# Shaping a minibinder against ferredoxin

The binder covers a patch of ferredoxin where a loop bearing valine and phenylalanine lies beside short helices, bordered by an acidic strand and turn. The binder itself is a helical protein of 79 residues.

Target: MTTEYRVALDRAACDGVFACLVRDDRFVEASDGLATIGATDTDGEETVVATFDDDRIEAARQAAAACPVDAISVSEGSDE

Starting binder: SAYAEKISILKSVVEGARLMAERRARRPGMTLARANRIFDTIINFIRNMVPSPEADRLIEELERIREAFLAVVEAAQNQ

Predicted structure:
Amino acid sequence: MTTEYRVALDRAACDGVFACLVRDDRFVEASDGLATIGATDTDGEETVVATFDDDRIEAARQAAAACPVDAISVSEGSDE
Amino acid sequence: SAYAEKISILKSVVEGARLMAERRARRPGMTLARANRIFDTIINFIRNMVPSPEADRLIEELERIREAFLAVVEAAQNQ
């Protein structure tokens, strides 16, 4: 069973610690040395948002938990 | 267990810092002040998540990473 969820990354808050890359390989290094989600070019974006409906929500939550500046948030479709 | 999960997260944080040190020491915008601020933030994060001997060992490893990172950043600034 899969759950639709959103992953948001505040790239302005991200210090490029890369802990998220270790927990979830959907986080990658962008050309500016900060993290981003996926292969999408995000130059100039302060916040990156991606939606997933796979069975990997826990990996995303672990990446969020590993971020020392709380730059990553994960929300499920029914979250308030 | 919650303890084991927290330690696993902290190990990921240290590994992330090691990747950062390898990849960002020479990138534009990395200064000694910024580098120290990043590591101070990481250390506080580790201390607040779970005080334990394993966390202490992770902090010691992180300090070795910081020392190497600062040396490279300093060399790049003196160009």

All structures and all shifts in binding are computed predictions, untested by measurement. Each trial makes replacements in the binder and is compared with the working design, the best so far.

## The rim and the second helix

Problem 1. Binder Leu19 rests against target Phe18, while binder Arg27 hydrogen-bonds to the backbone of the target's Ser31–Gly33 turn. What do Leu19Trp and Arg27Asn do?

Solution. The pair ranks worse. Tryptophan adds target Leu21 and Glu29, but asparagine leaves the turn, and binder Ser8 and Arg24 lose contacts too. Either replacement could be responsible.

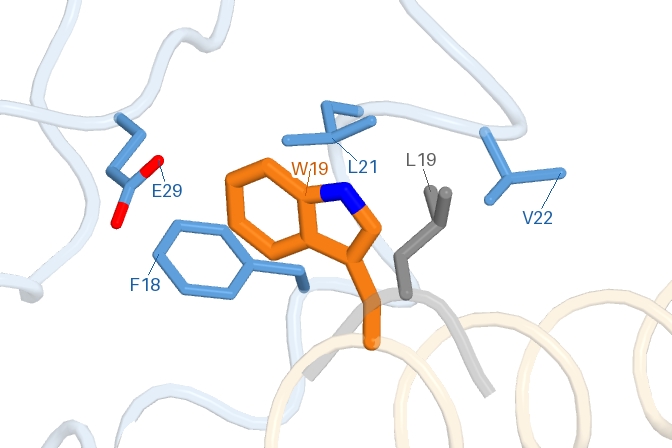
Leu19Trp with target Phe18, Leu21, Val22 and Glu29; in close-ups the old side chain is gray, the new one orange and the target's residues blue. Each close-up shows one of several predicted models, with close polar atoms joined by dashes; some don't hold up in repeat predictions, and the text doesn't count them.

Problem 2. In the second helix, binder Arg34 grazes target Leu34, and binder Phe45 covers target Ala66, Cys67 and Pro68. How do Arg34Asn and Phe45Met fare?

Solution. They score level with the working design and are not kept. Asparagine makes no lasting contact, and binder Ala17 loses its backbone bond to target Val17. Methionine retains target Ala66 and Pro68, suggesting that a flexible nonpolar chain can substitute for the ring.

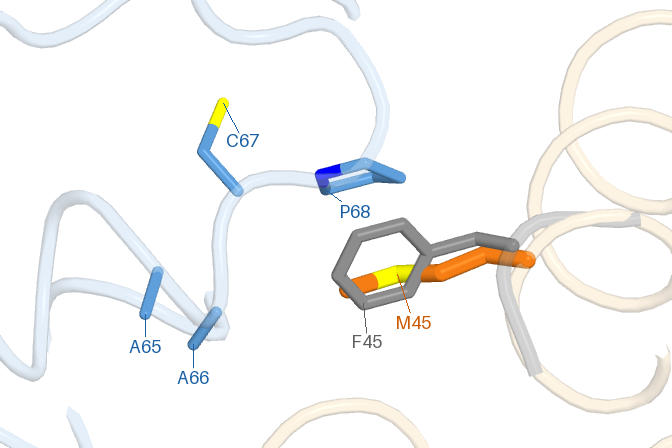
Phe45Met with target Ala65, Ala66, Cys67 and Pro68.

Problem 3. What if Leu19Ile, against target Phe18, accompanies Phe45Leu, over target Ala66–Pro68?

Solution. The variant scores below the working design and cannot be placed reliably on the target. Branched side chains may fit these surfaces less well, but no contacts are available to show it.

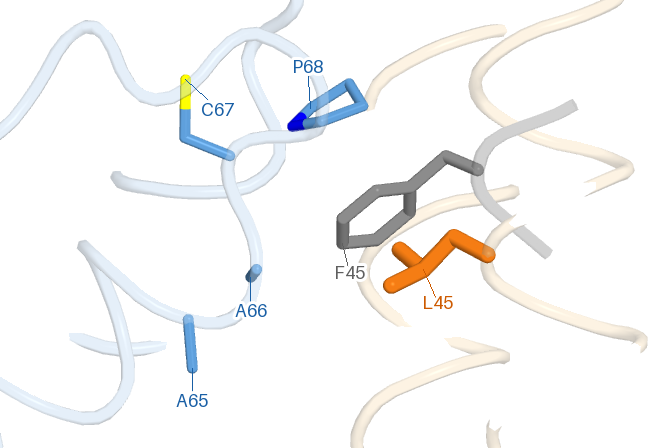
Phe45Leu with target Ala65, Ala66, Cys67 and Pro68.

## The start of the first helix

Problem 4. Binder Ser12 sits against target Val22 and Arg23 and hydrogen-bonds to that arginine. What follows from Ser12Phe?

Solution. It is computed to be unfavorable. The ring touches both residues but cannot form the hydrogen bond. Binder Ser8 also loses its bonds to target Arg23, and binder Val13 leaves target Ala19. The bulk probably pries the helix away, outweighing a new salt bridge from binder Arg34 to target Asp15.

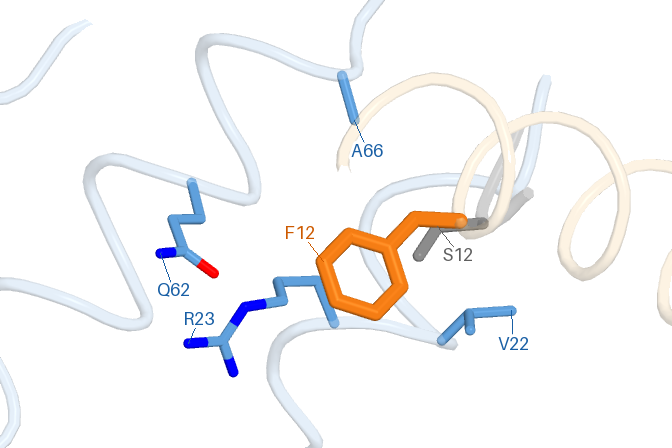
Ser12Phe with target Val22, Arg23, Gln62 and Ala66.

Problem 5. Binder Ile9 lies on target Ala65 and Ala66. Does Ile9Leu make a difference?

Solution. It ranks about the same, and isoleucine stays. Leucine covers the same alanines, which seem to accept either nonpolar shape.

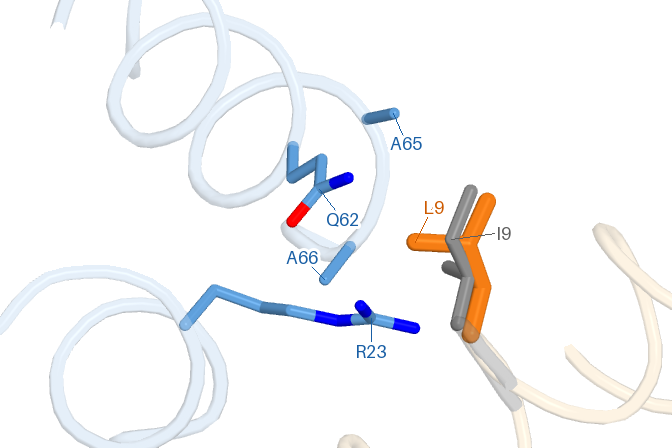
Ile9Leu with target Arg23, Gln62, Ala65 and Ala66.

Problem 6. Binder Ala2, near the amino terminus, has no persistent contact with the target. What about Ala2Pro?

Solution. It ranks better and joins the working design. Proline makes no persistent contact either, so the interface offers no explanation. Its rigid ring may steady the start of the helix.

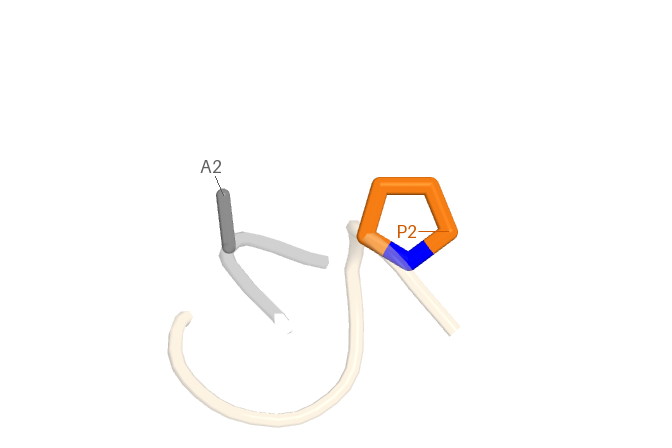
Ala2Pro, with the old binder laid onto the new pose and no target residue near enough to draw.

## The center and its flanks

Problem 7. Binder Gly16 lightly brushes target Val17, Phe18, Ala19 and Val22, and binder Arg27 bonds to the backbone of target Ser31 and Asp32. Where do Gly16Ile and Arg27Thr lead?

Solution. The result ranks far worse, with no dependable binding geometry. A side chain in glycine's place may collide with the target, though the loss of arginine could contribute.

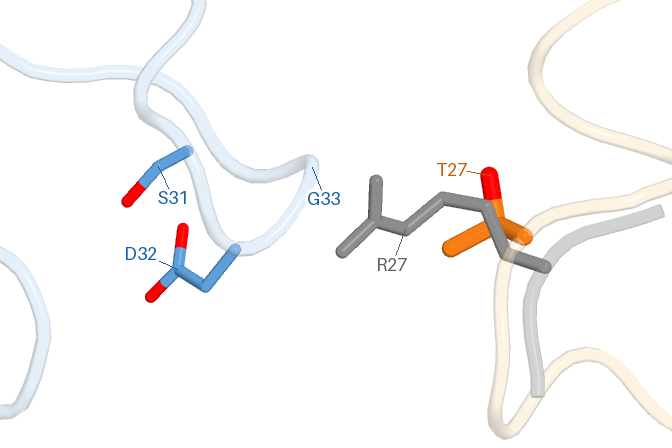
Arg27Thr, laid onto the earlier design's pose, with target Ser31, Asp32 and Gly33.

Problem 8. With binder Pro2 in place, how does Ile9Leu fare over target Ala65 and Ala66?

Solution. Again the ranking is essentially unchanged, and isoleucine remains. Leucine now also reaches target Arg23, but an extra contact need not improve a design.

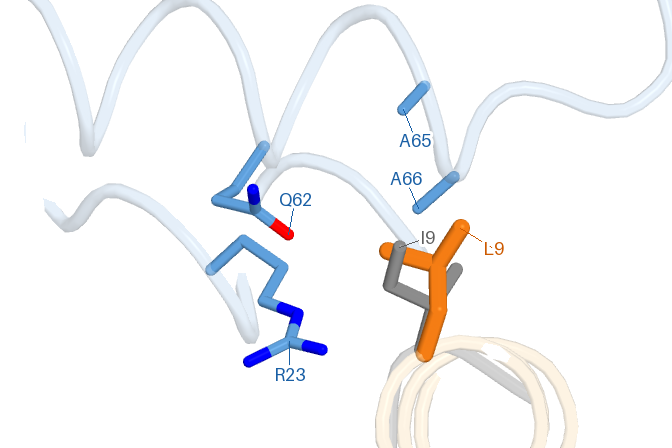
Ile9Leu with target Arg23, Gln62, Ala65 and Ala66.

Problem 9. Binder Ile42 meets target Val17, and binder Phe45 covers target Ala66–Pro68. What comes of Ile42Trp with Phe45Trp?

Solution. The combination is computed to be strongly unfavorable, and its placement is uncertain. Two large rings on one helix face may need more room than the target leaves.

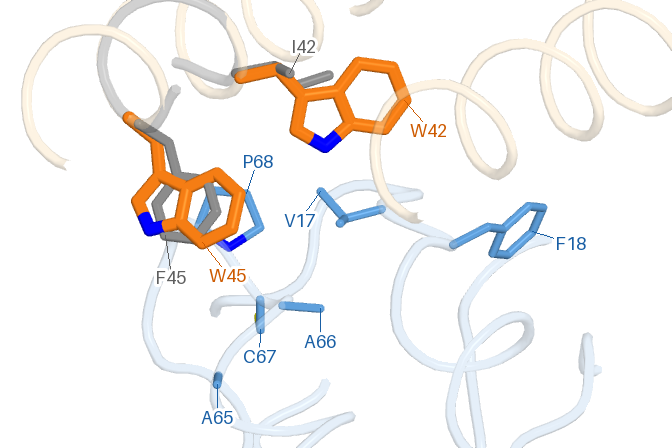
Phe45Trp and Ile42Trp with target Val17, Phe18, Ala65, Ala66, Cys67 and Pro68.

Problem 10. Binder Gly16 skims target Val17–Ala19 and Val22, while binder Met20 lies on target Gly16 and Val17. How do Gly16Leu and Met20Leu compare?

Solution. They score far below the working design, without a trustworthy model of the complex. Both replacements of this glycine now accompany large losses, suggesting that the helix must approach closely here, although neither is tested alone.

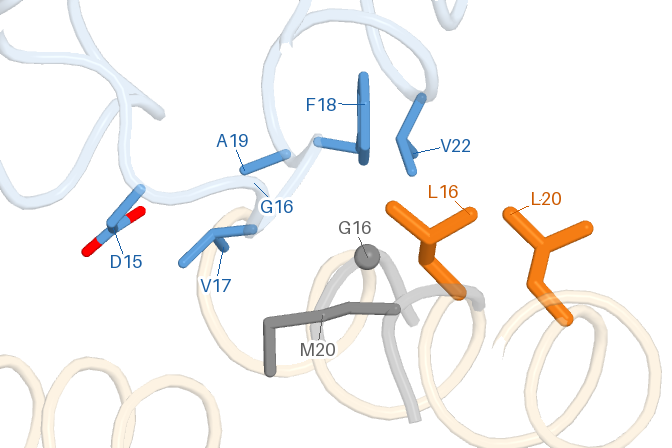
Gly16Leu and Met20Leu with target Asp15, Gly16, Val17, Phe18, Ala19 and Val22.

## The polar edges

Problem 11. Binder Leu19 touches target Phe18, and binder Arg27 holds the target's Ser31–Gly33 turn. What is the effect of Leu19Tyr with Arg27Ser?

Solution. The pair ranks roughly level and is set aside. Tyrosine keeps target Phe18 and hydrogen-bonds to target Glu29. That may offset serine's release of the turn and contacts lost by binder Ala17 and Arg24.

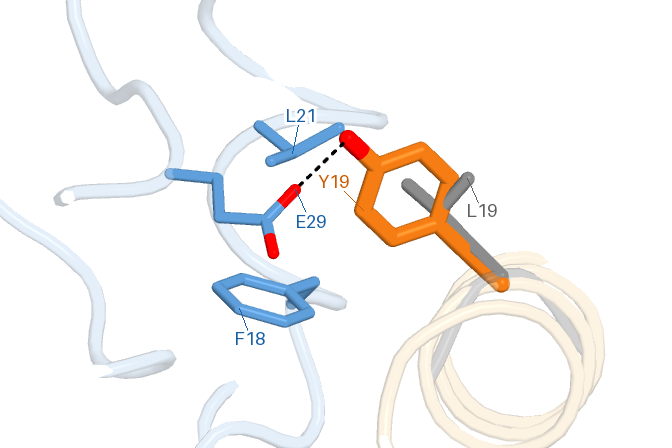
Leu19Tyr with target Phe18, Leu21 and Glu29.

Problem 12. Binder Arg27 bonds to that turn's backbone, and binder Ile38 leans on target Asp15. How do Arg27Lys and Ile38Val turn out?

Solution. Together they rank worse. Lysine trades the turn for a salt bridge to target Glu29, while valine still touches target Asp15. Keeping the charge may not replace arginine's backbone bonds, though the smaller valine could also matter.

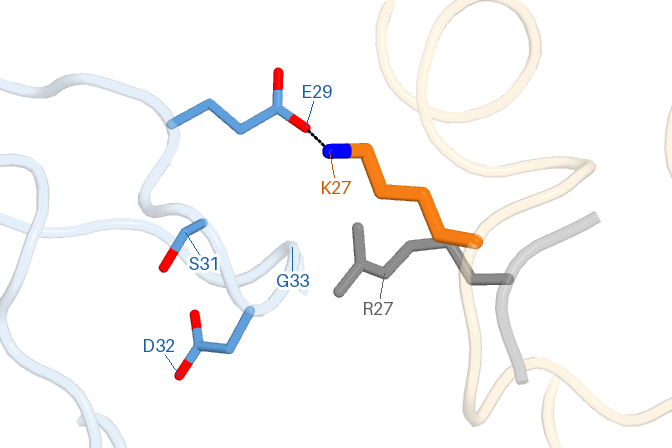
Arg27Lys with target Glu29, Ser31, Asp32 and Gly33.

Problem 13. Binder Ile9 covers target Ala65 and Ala66, and binder Ser12 bonds to target Arg23. What happens with Ile9Tyr and Ser12Asp?

Solution. This variant ranks far worse, and no clear docking emerges. Aspartate might be expected to attract the arginine, but either larger side chain could crowd the site.

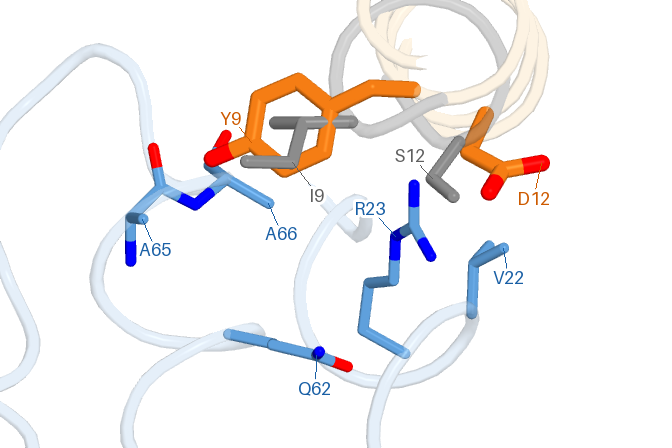
Ile9Tyr and Ser12Asp with target Val22, Arg23, Gln62, Ala65 and Ala66.

Problem 14. How does Ser12Phe, beside target Val22 and Arg23, fare now that the binder carries Pro2?

Solution. It scores far below the working design, this time with no reliable placement. As a lone replacement, it strengthens the inference that this position needs a small polar residue.

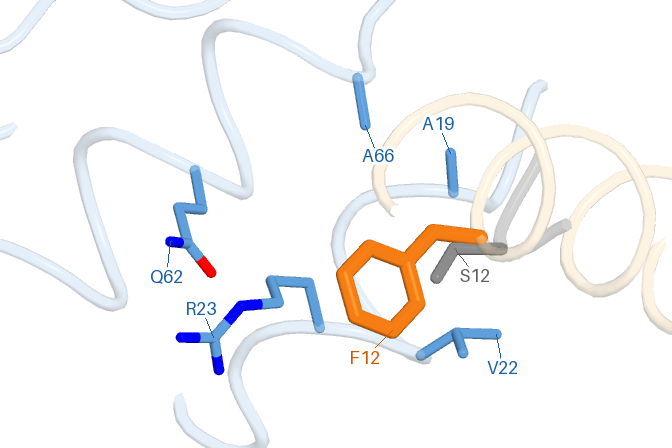
Ser12Phe with target Ala19, Val22, Arg23, Gln62 and Ala66.

## The interface margins and the third helix

Problem 15. Binder Arg24 bonds to the backbone of target Asp15, Gly16 and Gly33 and touches target Phe18. Binder Arg57 has no stable target contact. What do Arg24Asn and Arg57Lys bring?

Solution. The pair is computed to be favorable, and both enter the working design. Asparagine keeps only its bond and contact with target Gly33, while lysine stays off the interface. The contacts do not explain the gain, though a shorter side chain may cost less to immobilize.

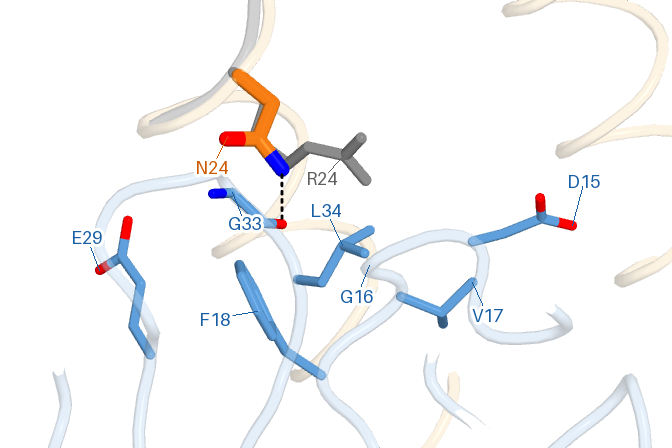
Arg24Asn with target Asp15, Gly16, Val17, Phe18, Glu29, Gly33 and Leu34.

Problem 16. Binder Glu15 presses against target Val22, and binder Phe69 makes no regular contact with the target. What results from Glu15Ser and Phe69Met?

Solution. They score above the working design and are both carried forward. Serine only grazes the valine, and methionine remains off the interface. Removing a charge from a nonpolar spot on an acidic target may help, but so might altered packing within the binder.

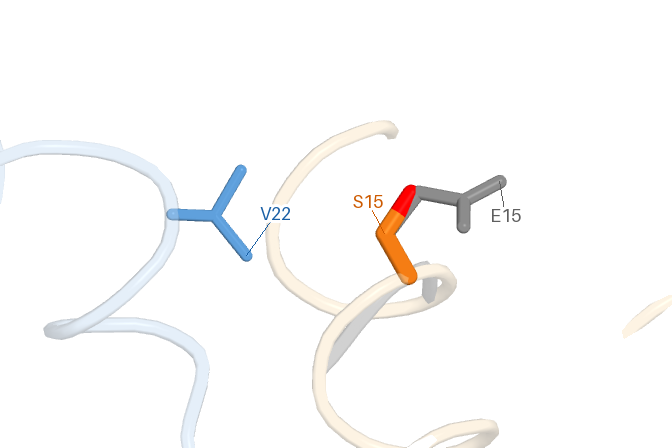
Glu15Ser with target Val22.

Problem 17. Binder Ser12 still bonds to target Arg23, and binder Phe45 still covers target Ala66–Pro68. What do Ser12Phe and Phe45Trp do together?

Solution. They rank far worse, leaving the binding geometry unresolved. Ser12Phe is unfavorable by itself, so this says little about tryptophan.

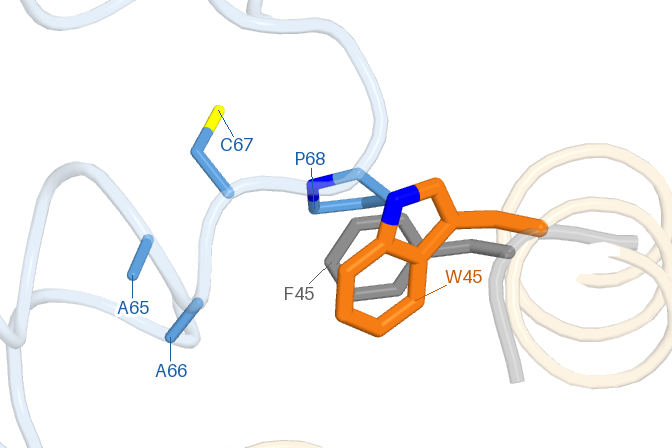
Phe45Trp with target Ala65, Ala66, Cys67 and Pro68.

## What the target wants

The best design carries Ala2Pro, Glu15Ser, Arg24Asn, Arg57Lys and Phe69Met. It ranks far better than the start, and its interface is predicted with confidence.

Final binder: SPYAEKISILKSVVSGARLMAERNARRPGMTLARANRIFDTIINFIRNMVPSPEADKLIEELERIREAMLAVVEAAQNQ

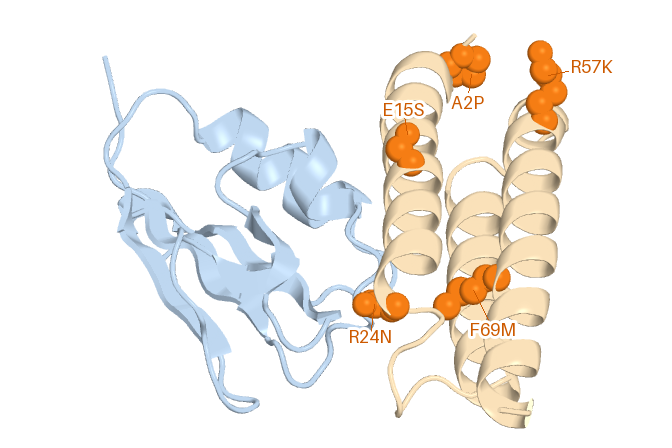
The final complex, with the target pale blue, the binder pale orange and side chains that differ from the start as orange spheres.

The predictions favor a closely seated first helix. That means small polar Ser8 and Ser12 bonding to target Arg23, and Gly16 leaving room beside the backbone bond from binder Ala17 to target Val17.

Around these, they favor moderately sized nonpolar side chains. Binder Ile9 (or leucine) and Val13 cover the target's alanines, Leu19 and Met20 meet target Phe18, and Ile42 meets target Val17. Binder Ile38 rests on target Asp15, and Phe45, or possibly methionine, covers target Ala66–Pro68.

At the acidic edge, the favored design pairs binder Arg23 with target Glu29 and bonds binder Asn24 and Arg27 to the turn's backbone, although Arg27 can give way to serine alongside binder Tyr19.

The predictions argue most clearly against bulk at binder position 12. From paired replacements only, they also discourage filling in position 16 or placing tryptophans at 42 and 45.